# Interface substitutions in a minibinder against a DUF1579 protein

The target is a bacterial DUF1579 domain-containing protein.

Target sequence: MTDREREFTEQMRNVVLIGNFTIEGRERRDGLPERYEITEVSKLEGDRWRFNARVKYGNVDVTLPVVVPMVWAGDTPMISITDFAIPGLGDEFGARVVFYDNRYAGTWDHGEYGGMMYGTIEPLAGQ

Starting binder sequence: FSREELKEALQKVKELLQALLKSGKITSDSMTKILIEMMRNPVFSEDIVNEFMKIVVDNHAKGKTPAEIGQLLIEHAEKLMAQ

All structures here are computed models, and every effect on binding is a prediction drawn from them rather than a measurement.

## Helices 2 and 3 against the target loops

In trial 1, R40K and D58S are predicted to weaken binding greatly relative to the starting design, the initial incumbent. Binder Arg40, on helix 2, lies against target Ile23, Gly25 and Tyr113 and hydrogen-bonds to the Glu24 backbone; lysine keeps only Ile23. On helix 3, serine loses the bond from binder Asp58 to the target Asn59 backbone. Either loss could contribute, and neither substitution is kept.

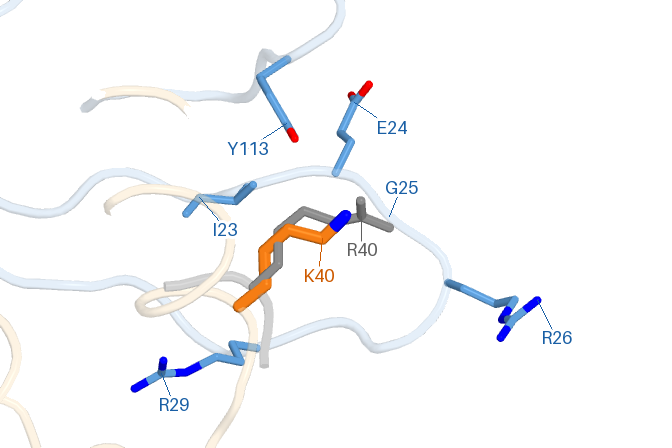
R40K beside target Ile23, Glu24, Gly25 and Tyr113, with the old side chain gray, the new one orange and target residues blue. Dashes in these pictures mark polar contacts in a single prediction; the text counts only contacts that most of the models share.

Trial 2 tests S28Y and H60S, which make the binder bind far worse in the prediction. At binder position 28, contact shifts from target Leu89 to Gly88. Binder His60 rests against target Pro87 and Gly88, whereas the shorter serine scarcely reaches Gly88. Binder Val57 also loses target Leu89, suggesting a poorer fit around this loop.

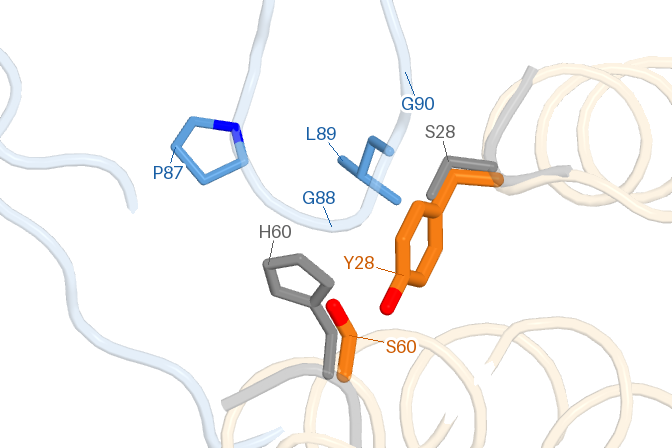
S28Y and H60S at the target loop from Pro87 to Gly90.

Introduced in trial 3, V57M and D58Y are a setback for predicted binding. Binder Met57 retains target Tyr57 and Leu89 but lacks valine's contact with Val60. Binder Tyr58 finds no stable partner, giving up aspartate's contact with target Gly58 and its bond to the Asn59 backbone. The added bulk appears to bring no useful packing.

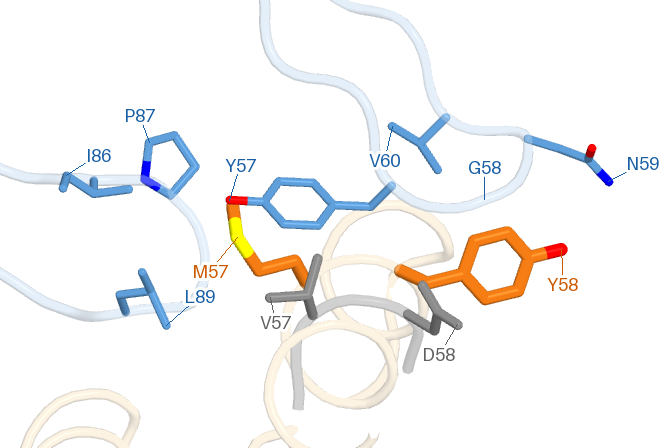
V57M and D58Y near target Tyr57, Gly58, Asn59, Val60 and Leu89.

What T32W and K54L do in trial 4 is weaken predicted binding sharply. Binder Thr32 hydrogen-bonds to the target Leu89 backbone and sits against Phe93 and His110, while binder Lys54 only grazes target Gly58. The variant cannot be placed reliably, so its contacts are unknown. Tryptophan lacks the hydroxyl and may be too large here, although its effect is not isolated.

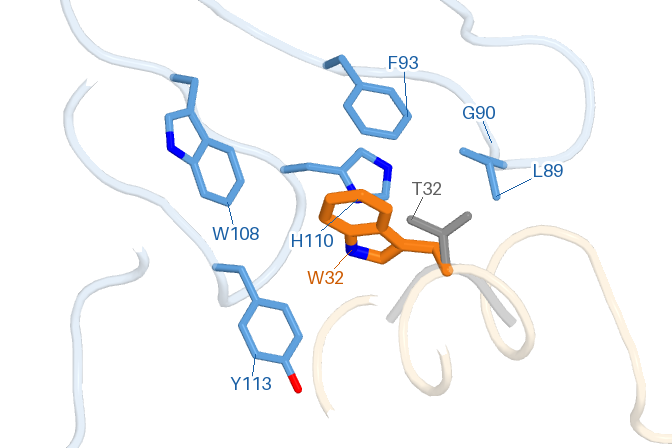
T32W among target Leu89, Phe93, Trp108 and His110.

With S28N and M53L in trial 5, the binder is expected to bind about as well as the incumbent, which stays. Binder Asn28 keeps target Leu89 and adds Gly88, and binder Leu53 preserves methionine's hydrophobic contact with target Leu89. Retaining these contacts may explain the tolerance.

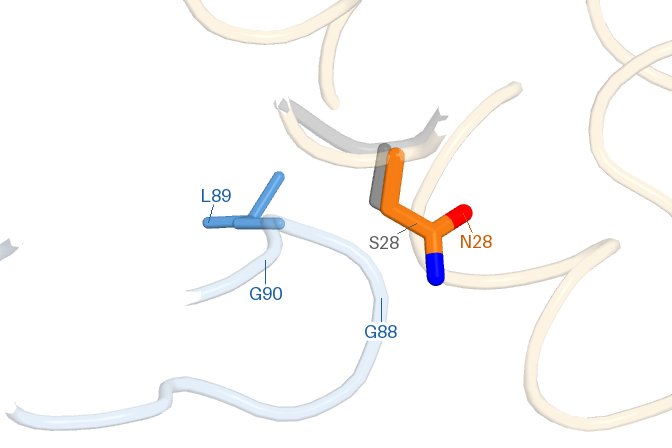
S28N beside target Gly88, Leu89 and Gly90.

## The surface around target Ile23 and Tyr113

In trial 6, M39I and V57F are a setback for modelled binding. Binder Met39 lies against the hydrophobic target residues Phe21, Ile23 and Leu32. Isoleucine retains only Ile23 of these, perhaps because it is shorter and branched, and its backbone hydrogen bond moves from target Arg26 to Arg29. Binder Phe57 keeps target Tyr57 and Leu89 but loses Val60.

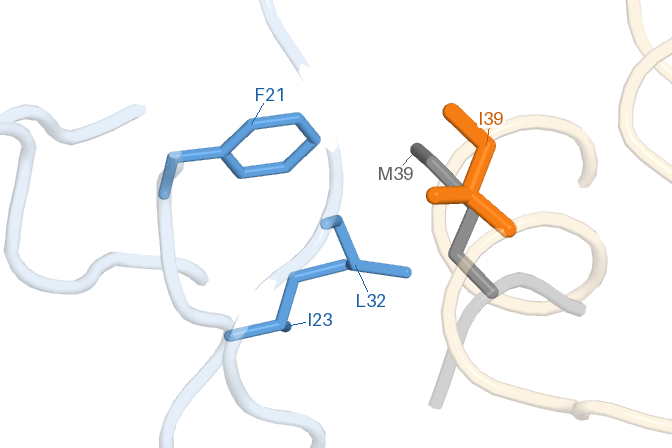
M39I with target Phe21, Ile23 and Leu32.

S28P and E46Q, in trial 7, leave predicted binding about as it is and are not adopted. Binder Pro28 still meets target Leu89, and binder Gln46 still meets target Pro33. Neither the serine hydroxyl nor the glutamate charge seems essential. The salt bridge from binder Lys33 to target Glu112 disappears without evident cost.

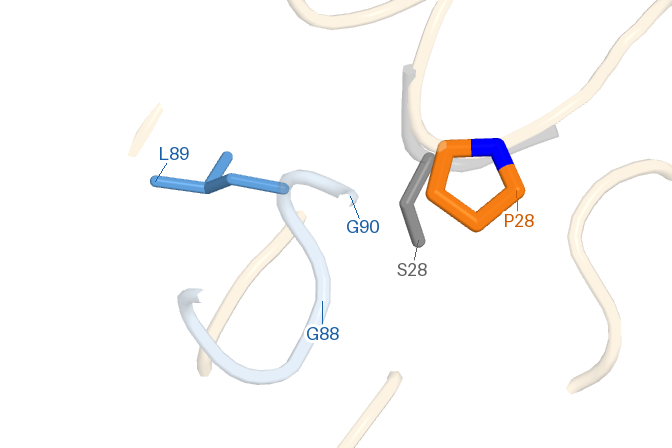
S28P next to target Gly88, Leu89 and Gly90.

Trial 8 introduces M39Y and H60A, and the binder is computed to bind far worse. Binder Tyr39 keeps target Ile23 and Leu32 but loses Phe21 and the backbone bond to Arg26. Binder Ala60 gives up target Pro87 and only skims Gly88. As in trial 2, removing the histidine ring accompanies a large decline, but the second substitution prevents attribution.

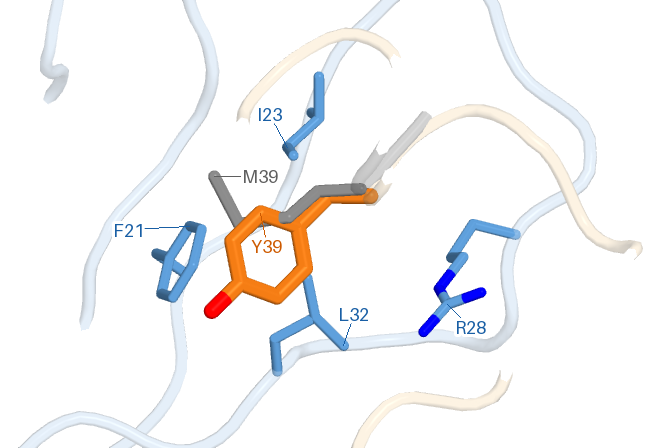
M39Y among target Phe21, Ile23, Arg28 and Leu32.

Introduced together in trial 9, I36W and R40N are a major setback for predicted binding. In the incumbent, binder Ile36 contacts target His110 and Tyr113, and binder Arg40 spans from target Tyr113 to the Glu24 backbone. No dependable arrangement emerges for the variant. Tryptophan may crowd the aromatic surface, while asparagine may be too short to bridge it to the loop.

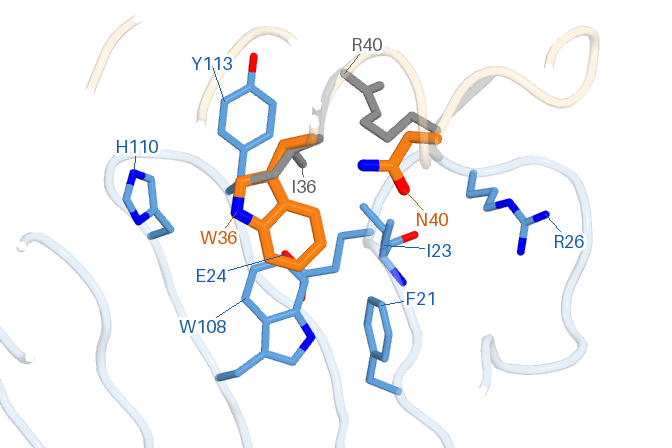
I36W and R40N laid onto the earlier design's pose, near target Ile23, Glu24, His110 and Tyr113.

The predicted effect of E37F and A61R in trial 10 is to weaken binding greatly. Binder Glu37 hydrogen-bonds to target Tyr113, which a phenylalanine side chain cannot do. Binder Ala61 lies just within reach of target Val60, where a long, charged arginine may fit poorly. Both explanations are tentative because the variant's placement is uncertain.

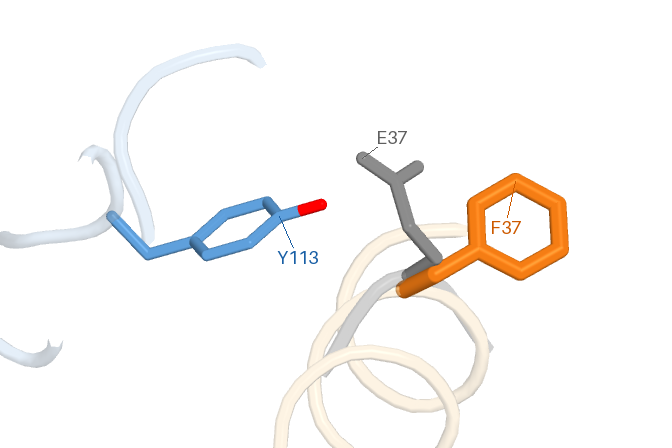
E37F laid onto the earlier design's pose, beside target Tyr113.

## Helix 2 from the acidic loop to the hydrophobic patch

With D29H and R40Y in trial 11, the binder is predicted to bind far worse. Binder Asp29 sits near the like charges of target Asp91 and Glu92, so histidine might ease repulsion. Tyrosine at binder position 40, however, replaces a flexible cation with a rigid ring beside target Ile23. The modelled complex is too uncertain to show either effect.

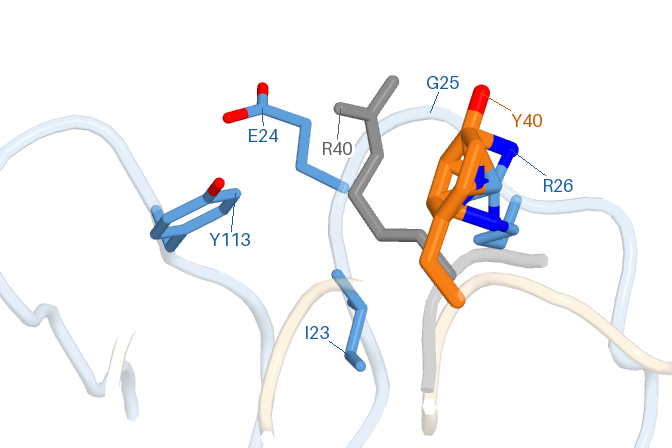
R40Y near target Ile23, Glu24, Arg26 and Tyr113.

In trial 12, D29N and M39E are a large setback for computed binding, and the variant has no reliable placement. Asparagine removes the binder's negative charge near target Asp91 and Glu92, but glutamate adds one where binder Met39 meets target Phe21, Ile23 and Leu32. The cost of burying a carboxylate there plausibly outweighs any relief.

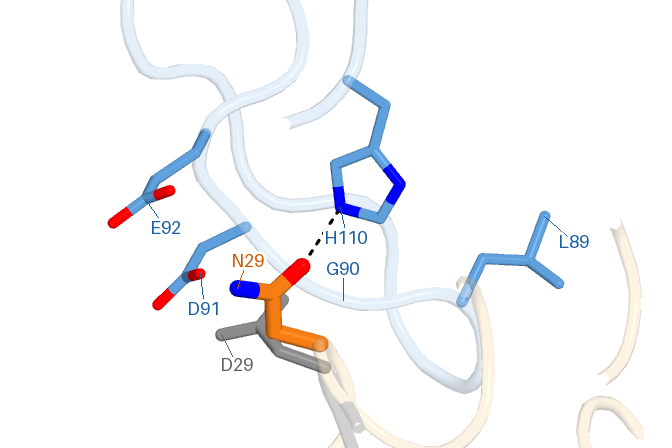
D29N beside target Gly90, Asp91, Glu92 and His110.

What M39A and D58N do in trial 13 is weaken predicted binding. Binder Ala39 hardly reaches target Ile23 and Leu32 and loses Phe21. Binder Asn58 preserves the bond to the target Asn59 backbone, though not the contact with Gly58. Lost hydrophobic packing is a likely contributor.

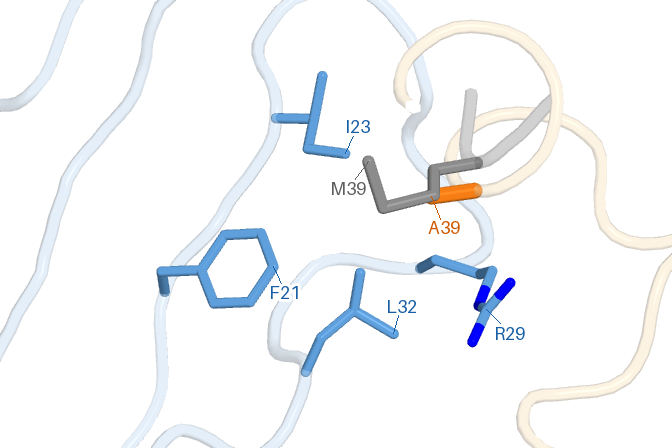
M39A with target Phe21, Ile23, Arg29 and Leu32.

Trial 14 combines D29N and V57L, which make the binder bind better in the prediction. Binder Asn29 contacts target Gly90 and hydrogen-bonds to both the backbone and side chain of Asp91. Binder Leu57 keeps target Tyr57 and Leu89 but loses Val60, and binder Ile36 gains target Trp108. Exchanging repulsion for hydrogen bonds is the likeliest explanation, although V57L may contribute. The result also points to M39E as the liability in trial 12. Both D29N and V57L are carried forward in the new incumbent.

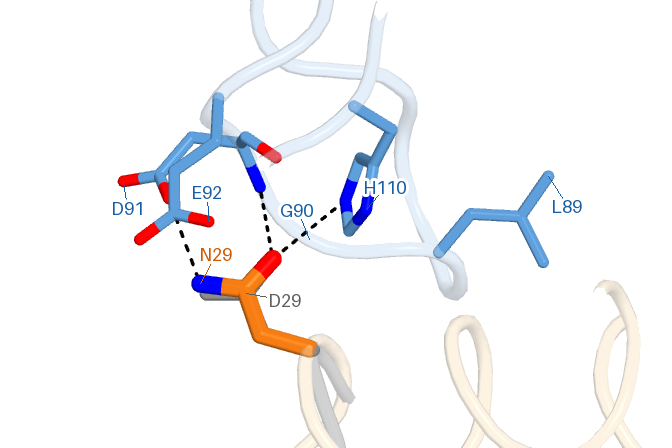
D29N with target His110 and the loop from Leu89 to Glu92.

Introduced into this incumbent in trial 15, T32K and E46R are a severe setback for predicted binding. The variant's position on the target is unresolved. Like tryptophan, lysine replaces the compact binder Thr32 and its bond to the target Leu89 backbone with a larger side chain beside Phe93 and His110. The charge reversal at binder position 46, on helix 3, may also matter.

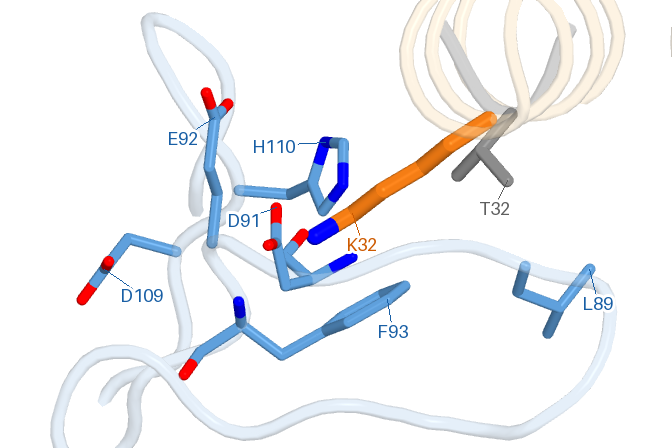
T32K laid onto the earlier design's pose, among target Leu89, Glu92, Phe93 and His110.

## The middle of helix 3 and the contact face of helix 2

R40K and M53F, in trial 16, leave modelled binding roughly unchanged, and the incumbent stays. Binder Lys40 keeps target Ile23, Gly25 and Arg26 and adds Tyr113, while binder Phe53 retains target Tyr57 and Leu89. In this incumbent, Arg40 already lacks its bond to target Glu24, so lysine may have less to lose. The contrast with trial 1 could also reflect the different accompanying substitutions.

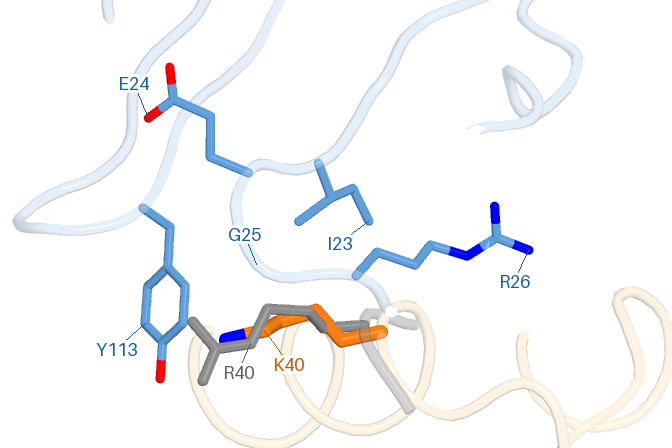
R40K among target Ile23, Gly25, Arg26 and Tyr113.

With T32W and M39V in trial 17, the binder is expected to bind far worse, and no trustworthy complex results. Tryptophan may again crowd the site at target Phe93 and His110. Valine probably lacks the reach that takes binder Met39 to target Phe21 and Ile23.

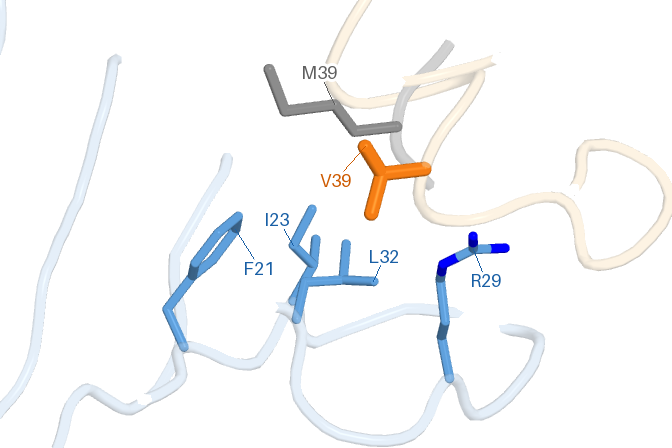
M39V near target Phe21, Ile23, Arg29 and Leu32.

Introduced in trial 18, N50G and V56I are an improvement for predicted binding, and both are kept. Binder Asn50 only brushes target Tyr57, and glycine adds equally faint contacts with Asn59 and Val60. Binder Ile56, like valine, stays at the fringe of target Gly88 and Leu89. These contacts do not explain the gain. Elsewhere, binder Asn29 gains target His110, binder Arg40 recovers its bond to target Glu24, and binder Met39 loses target Ile23 while its backbone bond moves to target Arg29. The helices may therefore settle differently on the target.

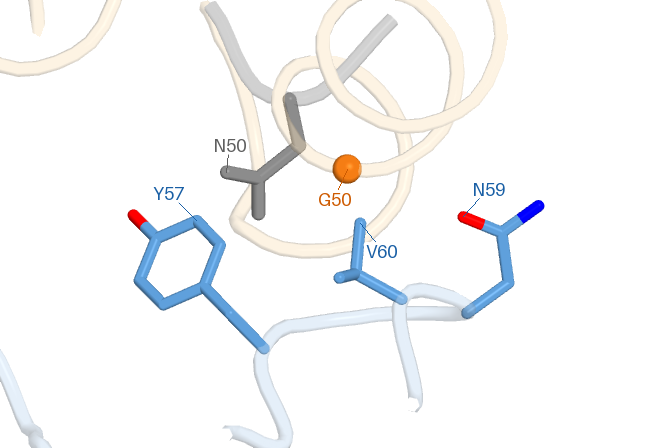
N50G beside target Tyr57, Asn59 and Val60.

## The interface as a whole

The best design overall is that of trial 18. It carries D29N, N50G, V56I and V57L and is predicted to bind far better than the start, with a confidently modelled interface.

Final binder sequence: FSREELKEALQKVKELLQALLKSGKITSNSMTKILIEMMRNPVFSEDIVGEFMKIILDNHAKGKTPAEIGQLLIEHAEKLMAQ

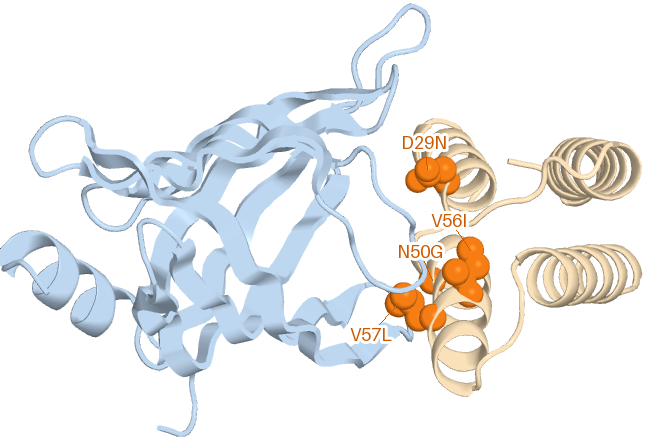
The whole final complex, with the target pale blue, the binder pale orange and side chains that differ from the start as orange spheres.

Because all substitutions come in pairs, preferences at single positions remain inferences. On binder helix 2, the predictions favor a neutral hydrogen-bonding asparagine at position 29, facing target Asp91, and a compact threonine at 32, bonded to the target Leu89 backbone. They favor keeping binder Ile36 against target Trp108, His110 and Tyr113, binder Glu37 as a polar partner for target Tyr113, and the flexible, hydrophobic binder Met39 beside target Phe21. Binder position 40 suits a long cation: arginine, or lysine in some settings.

On helix 3, the predictions favor hydrophobic residues at 53 and 57, with methionine and leucine in the final design contacting target Val60, Val62 and Leu89. They also favor binder His60 against target Pro87 and Gly88, and binder Gly50 paired with Ile56. Binder positions 28 and 53 tolerate some variation, and 46 accepts glutamine, whereas every variant replacing binder Asp58 fares worse. In the binder, the predictions argue against negative charge at 29 or 39, bulky residues at 32 or 36, aromatic residues at 37 or 40, and short side chains at 39 or 60.